# Fitting a minibinder to Dam methyltransferase

How can a small protein cover a surface that mixes oily, polar and charged side chains? Burying hydrocarbon is favorable, but polar groups stripped of water need new partners. A largely helical site on DNA N-6-adenine-methyltransferase (Dam) from Bilophila wadsworthia poses this problem. All structures here are computed, so every effect on binding is a prediction rather than a measurement.

Target sequence: MSARQDWATPWDFFRLCEKEWGPFDLDVCATKANAKVGKYFTLKDDALKQEWLGICWMNPPYGKVIGNWMNKALFEAQSGALVVCLVPLRADTRWWHASVPSADEVVLLKGRIPFIGGSGSGNPGLFPSCVVVFGHNRQKPRLVHWDWKKDLG

Starting binder: MKARKQYRKAYEIMKKLAKKEGLEVKADRNWFYIYWKGKKIQKLKQTGTPEKLLHIFKLYLDFHRKYLR

Backbone model:
């Protein structure tokens, strides 16, 4: 059974995010099978050592390493990127407090994202998700509530 | 090269902290540039409060130590 870090974003949710923040130029954390953008980094590309340009989508590996990805997103945003991150709503964690207070937006999602599993399982399981947007904002992050299923059409 | 006025104290701190890690920080009006062994490895726009930018810089130093060295 594959780890949760290989769960794929459903296309219908991604398309809503693309309408709001896109078009995306780069998917920074993908496999060939689950990439949502034509240009993407895989694990073999070692995205944490790469420059991220333009408007980026990030669905990072969850677990111990997520903080590294969030911090990288923040550095790249401070370099001029816009990075839209789909991550667990874990505001109790050290990684959240290291990076998310420097974000432009935190989007609280009504309902769970039905992630597509690496083994073919289609249900996201155990945690709520949020969208964190890193840009060049000089203010504290906006807090936004989003009932995304009402926007499916 | 000179940082924006509001960031000058943060810039002095960044230079001192970077030196301890073998890094060099340079600035122009809009950016901080981070060099390692003579090569530019990161730039950071001079936006946000000086305290936030210094926090981001410190996170970057930890990240460099752990993953980029």
């Amino acid at each position: 059974m594959s780890a949760r870090q290989d769960w794929a974003t459903p296309w219908d949710f991604f398309r809503l995010c693309e309408k709001e923040w896109g078009p995306f130029d780069l998917d920074v954390c993908a496999t060939k099978a689950n990439a949502k953008v034509g240009k993407y980094f895989t694990l073999k590309d070692d995205a944490l050592k790469q420059e991220w340009l333009g408007i980026c989508w990030m669905n990072p590996p969850y677990g111990k390493v997520i903080g590294n990805w969030m911090n990288k997103a923040l550095f790249e945003a401070q370099s001029g990127a816009l990075v839209v991150c789909l991550v667990p709503l874990r505001a109790d964690t050290r990684w959240w407090h290291a990076s998310v207070p420097s974000a432009d937006e935190v989007v609280l999602l009504k309902g769970r994202i039905p992630f597509i599993g690496g083994s073919g399982s289609g249900n996201p399981g155990l945690f709520p998700s949020c969208v964190v947007v890193f840009g060049h904002n000089r203010q504290k992050p906006r807090l936004v509530h989003w009932d995304w299923k009402k926007d499916l059409g | 090269m000179k940082a924006r006025k509001q960031y000058r104290k943060a810039y002095e701190i960044m230079k001192k902290l970077a030196k301890k890690e073998g890094l060099e920080v340079k600035a122009d009006r809009n950016w901080f540039y981070i060099y390692w062994k003579g090569k530019k490895i990161q730039k950071l726009k001079q936006t946000g409060t000086p305290e936030k930018l210094l926090h981001i810089f410190k996170l970057y130093l930890d990240f460099h130590r752990k993953y980029l060295r």

Each variant is made from, and compared with, the running best, initially the starting binder. Replacements always refer to binder residues.

## Valine in place of both Thr47 and Ile56

Problem: How does valine suit these loop and helix 2 positions?

Solution: The modelled interaction gets weaker. Thr47 hydrogen-bonds to target Gln78 and touches target Arg138; valine bonds only through its backbone and meets target His136 instead. Val56 still touches target Leu74 and Phe75. The lost hydroxyl or reduced bulk could be responsible.

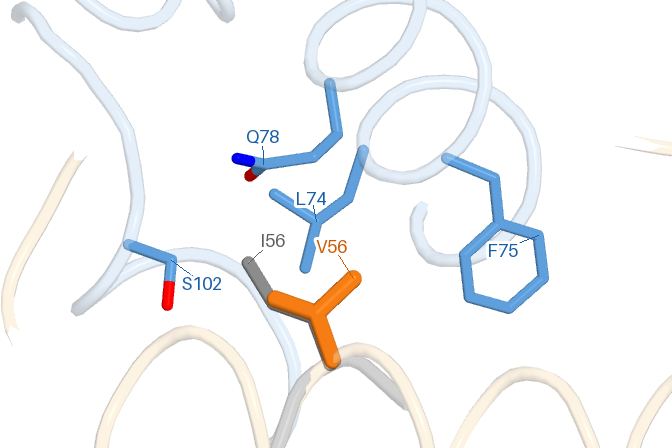
Valine (orange) in place of Ile56 (gray), with target Leu74, Phe75, Gln78 and Ser102 (blue). The close-ups each come from a single predicted structure, whose polar contacts are dashed; only those that persist from model to model count as bonds in the text.

## Methionine in place of Tyr60, tyrosine in place of Phe63

Problem: What follows from changing two aromatics on helix 2?

Solution: The modelled interaction gets much weaker, with no reliable placement of the binder. Both original rings touch target Phe75, and Phe63 also meets target Leu48 and Lys72, so disturbed packing is plausible.

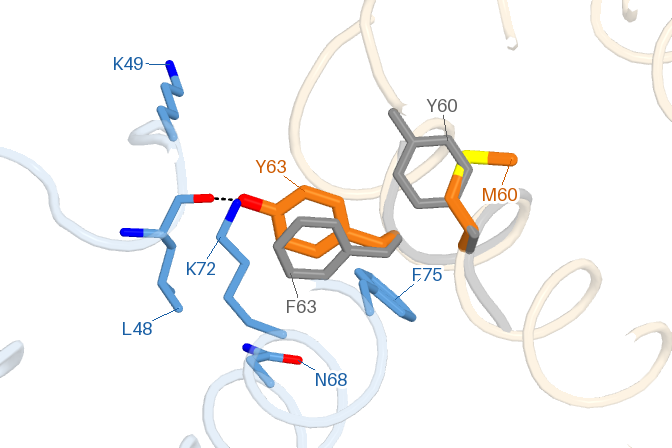
Methionine in place of Tyr60 and tyrosine in place of Phe63, with target Leu48, Lys72 and Phe75.

## Lysine in place of Gln6, glutamate in place of Gln42

Problem: What if glutamines in helix 1 and strand 3 become charged?

Solution: A far weaker modelled interaction results, its geometry uncertain. Gln6 has no lasting target contact, whereas Gln42 hydrogen-bonds to the target's Ser79 and Phe75 backbone. Glutamate cannot donate such bonds and may repel target Glu76.

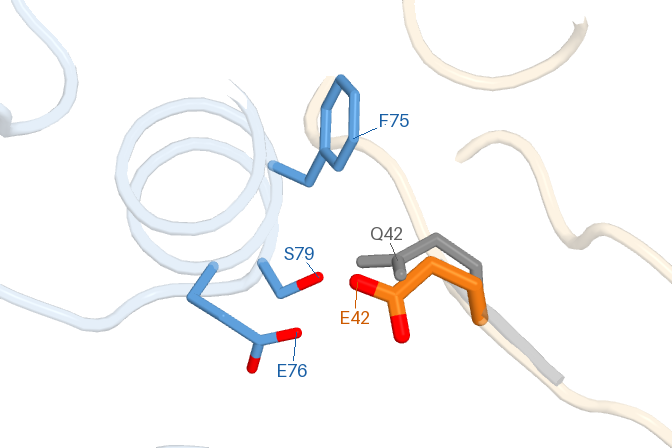
Glutamate in place of Gln42, overlaid on the earlier pose, with target Phe75, Glu76 and Ser79.

## Isoleucine in place of Gln42, glutamine in place of Lys43

Problem: How do these neighboring strand 3 replacements fare?

Solution: The modelled interaction weakens greatly, and no dependable pose emerges. Isoleucine cannot reproduce Gln42's side-chain hydrogen bonds. Changing Lys43, which rests against target Ser79 and bonds to it through the binder backbone, may also contribute.

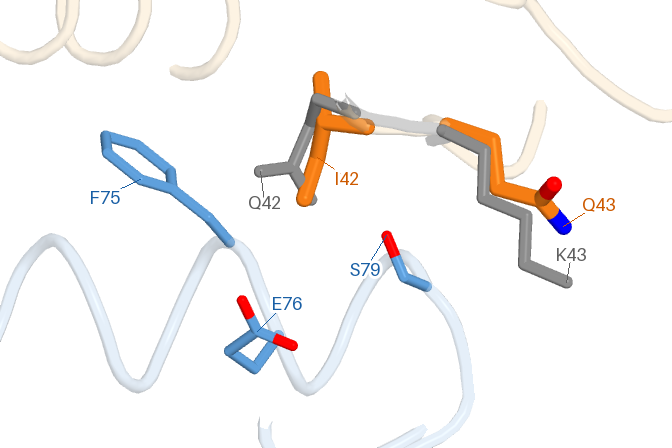
Isoleucine in place of Gln42 and glutamine in place of Lys43, with target Phe75, Glu76 and Ser79.

## Glutamine in place of Lys43, leucine in place of Phe63

Problem: What does removing a charge and a ring do?

Solution: It makes the modelled interaction much weaker, leaving the new contacts unknown. Leucine may underfill Phe63's space among target Leu48, Lys72 and Phe75, though glutamine's effect beside target Ser79 cannot be separated.

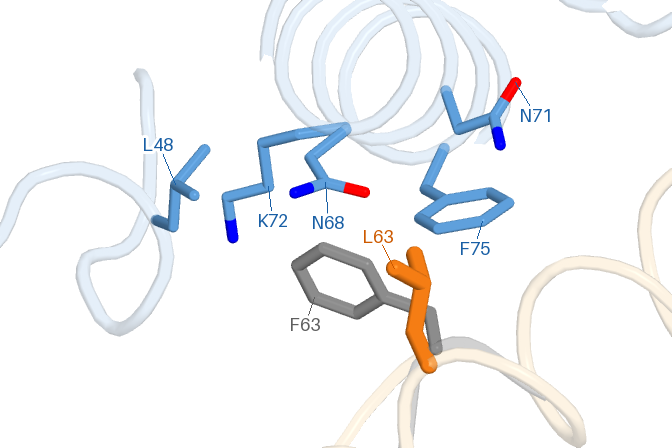
Leucine in place of Phe63, overlaid on the earlier pose, with target Leu48, Lys72 and Phe75.

## Aspartate in place of Lys43, glutamate in place of Lys52

Problem: What happens when two charges are reversed?

Solution: The modelled interaction becomes far weaker, without a trustworthy pose. Lys52, on helix 2, hydrogen-bonds to the backbone of target Pro101 and Gln139. Glutamate cannot donate to carbonyls, and aspartate may unsettle the strand beside target Ser79.

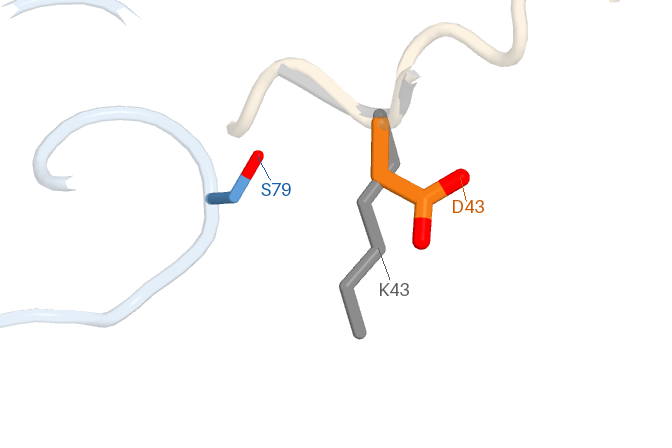
Aspartate in place of Lys43, overlaid on the earlier pose, with target Ser79.

## Alanine in place of Lys43, aspartate in place of Leu68

Problem: How do shorter side chains fare on strand 3 and at helix 2's end?

Solution: The modelled interaction is much weaker and the placement unclear. Lys43 lies against target Ser79, and Leu68 against target Lys49; both replacements remove hydrocarbon that may support this packing.

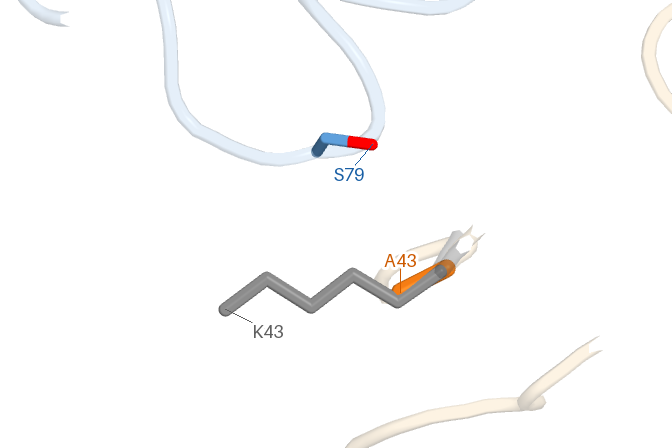
Alanine in place of Lys43, overlaid on the earlier pose, with target Ser79.

## Tyrosine in place of Ile56, proline in place of Tyr67

Problem: What if helix 2 gains one tyrosine and loses another?

Solution: The modelled interaction weakens sharply, with no convincing arrangement. Tyrosine may crowd Ile56's partners, target Leu74 and Phe75. Proline removes the side chain that hydrogen-bonds to target Asn68 and may distort the helix.

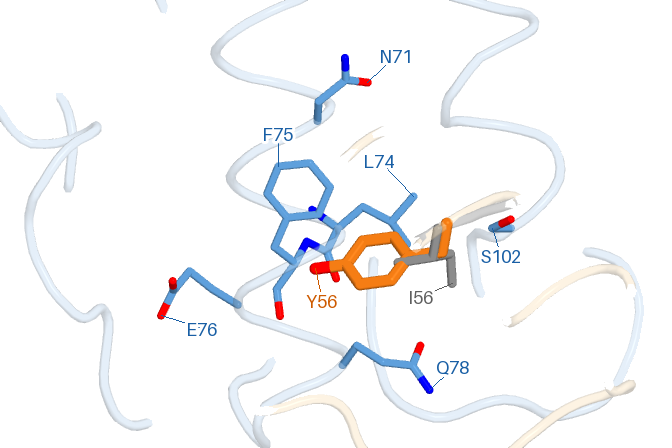
Tyrosine in place of Ile56, overlaid on the earlier pose, with target Leu74, Phe75 and Gln78.

## Lysine in place of Gln42, phenylalanine in place of Tyr60

Problem: What comes of adding a charge and removing a hydroxyl?

Solution: The modelled interaction gets stronger, and this variant becomes the running best. Lys42 trades glutamine's hydrogen bonds for a salt bridge with target Glu76 and packing against target Phe75, which Phe60 still touches. The bridge plausibly outweighs repulsion from nearby target Lys72, although neither replacement is tested alone.

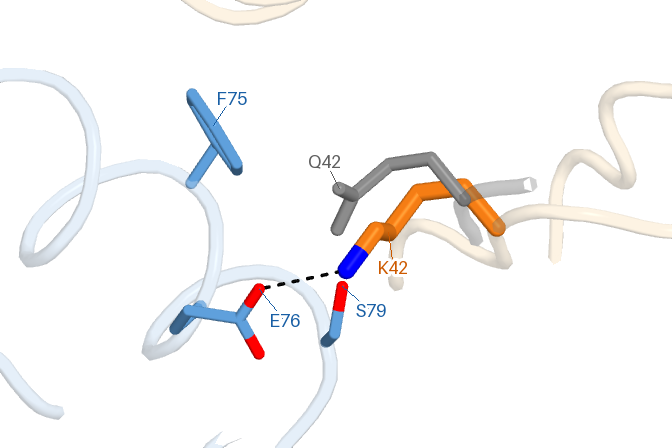
Lysine in place of Gln42, with target Phe75, Glu76 and Ser79.

## Histidine in place of Leu44, leucine in place of His55

Problem: What if strand 3 and helix 2 exchange these side chains?

Solution: A much weaker modelled interaction follows, with no settled pose. Leu44 rests on target Gln78, and His55 hydrogen-bonds to the backbone of target Ala98. Leucine cannot make that bond, and histidine may pack less well.

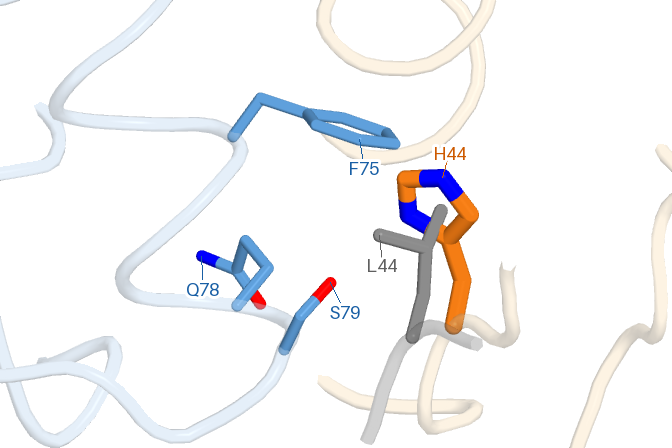
Histidine in place of Leu44, with target Phe75, Gln78 and Ser79.

## Glutamine in place of Lys42, proline in place of Leu44

Problem: How does the original glutamine fare alongside a proline?

Solution: The modelled interaction weakens. Gln42 bonds to the target's Gln78 and Phe75 backbone, but the salt bridge disappears. Pro44 still touches target Gln78, yet binder Lys45 and Thr47 lose hydrogen bonds to it, suggesting a distorted strand.

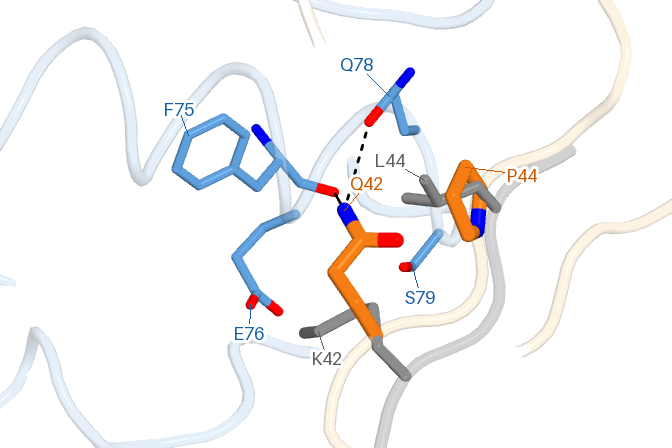
Glutamine in place of Lys42 and proline in place of Leu44, with target Phe75, Glu76 and Gln78.

## Glutamine in place of Lys52, glutamate in place of Phe60

Problem: What does a less positive helix 2 bring?

Solution: The modelled interaction gets far weaker, and the pose is unresolved. Glutamate would put charge against target Phe75, probably a costly exchange for a ring. Glutamine may not preserve Lys52's bonds to the target backbone at Pro101, Arg138 and Gln139.

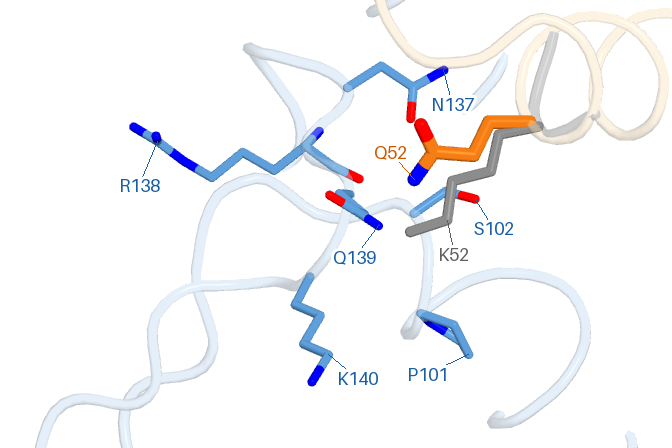
Glutamine in place of Lys52, overlaid on the earlier pose, with target Pro101, Arg138 and Gln139.

## Glutamine in place of Leu23, isoleucine in place of Leu59

Problem: What follows from replacing leucines in a loop and helix 2?

Solution: The modelled interaction grows stronger, so both replacements join the running best. Position 23 has no steady target contact before or after, and position 59 keeps touching target Asn71. Binder Phe63 newly reaches target Asn68, but the contacts do not clearly explain the gain.

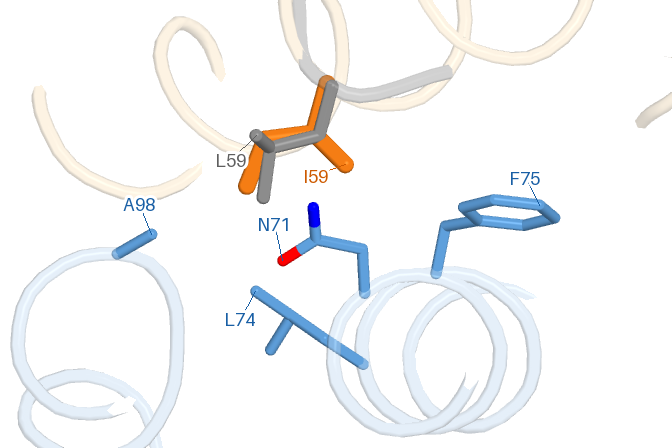
Isoleucine in place of Leu59, with target Asn71, Leu74, Phe75 and Ala98.

## Arginine in place of Lys45, alanine in place of Leu68

Problem: What if a strand 3 cation grows while a helix 2 side chain shrinks?

Solution: The modelled interaction turns much weaker. Arg45 keeps the backbone hydrogen bonds to target Gln78, but Ala68 loses leucine's contact with target Lys49. Binder Tyr67 also leaves target Asn68 for target Leu48 and Lys49, tentatively implicating the helix end.

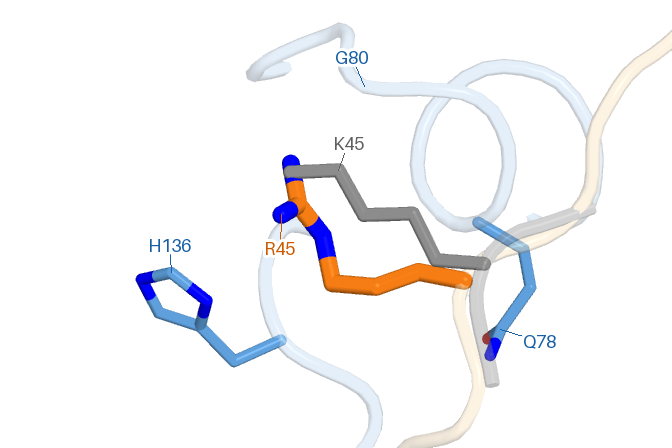
Arginine in place of Lys45, with target Gln78, Gly80 and His136.

## Leucine in place of Lys42, tyrosine in place of Leu44

Problem: How do these uncharged side chains suit strand 3?

Solution: They leave the modelled interaction far weaker. Leu42 only grazes target Phe75 and Ser79, and losing the salt bridge probably matters. Tyr44 keeps contact with target Gln78, while binder Thr47 and Leu53 each lose a contact there.

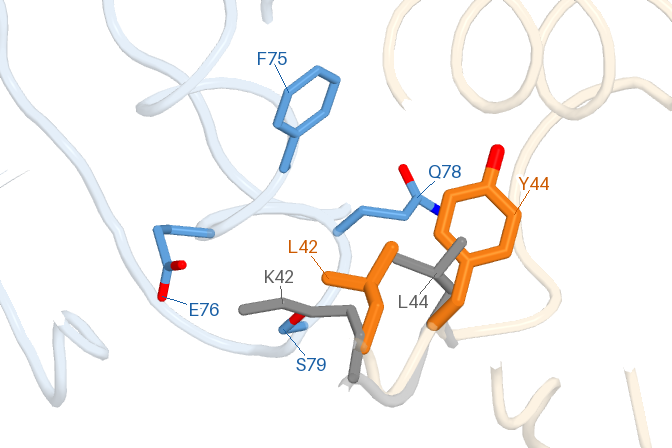
Leucine in place of Lys42 and tyrosine in place of Leu44, with target Phe75, Glu76 and Gln78.

## Leucine in place of Phe63, phenylalanine in place of Tyr67

Problem: What does trimming two helix 2 aromatics do?

Solution: The modelled interaction weakens greatly. Leu63 retains the target's Lys72 and Phe75 but loses its Leu48 and Asn68. Phe67, lacking a hydroxyl, gives up the bond to target Asn68 and touches target Leu48. Either loss could matter.

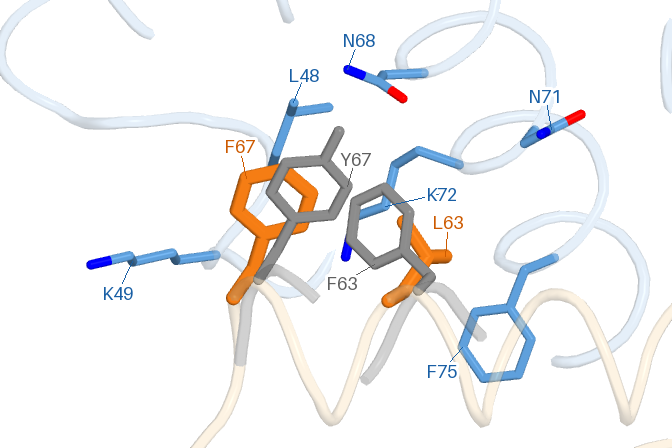
Leucine in place of Phe63 and phenylalanine in place of Tyr67, with target Leu48, Asn68, Lys72 and Phe75.

## What the target wants

The best design carries Gln23, Lys42, Ile59 and Phe60, and its modelled interaction is much stronger than the starting binder's.

Final binder: MKARKQYRKAYEIMKKLAKKEGQEVKADRNWFYIYWKGKKIKKLKQTGTPEKLLHIFKIFLDFHRKYLR

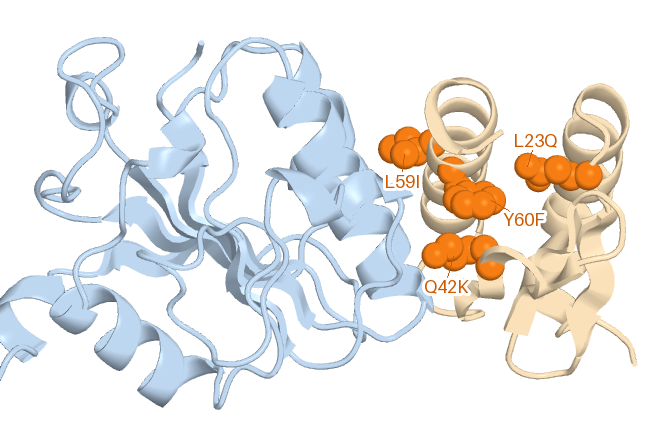
The final complex, with the target pale blue, the binder pale orange and changed side chains as orange spheres.

The predictions favor hydrophobic cover for target Phe75 from binder Ile56, Phe60 and Phe63, flanked by Ile59 on target Asn71 and Leu68 on target Lys49. On strand 3, they favor lysine at 42 facing target Glu76, leucine at 44, and a backbone at 43 and 45 that hydrogen-bonds to target Ser79 and Gln78. Hydrogen-bonding side chains complete the interface: binder Thr47, Lys52, His55 and Tyr67 pair with target Gln78, Gln139, Ala98 and Asn68, respectively.

Because replacements come in pairs, individual effects remain inferences. With that caution, the predictions favor avoiding acidic residues at binder positions 42, 43, 52, 60 and 68, proline in the contacting strand or helix, and smaller side chains at 63, 67 and 68.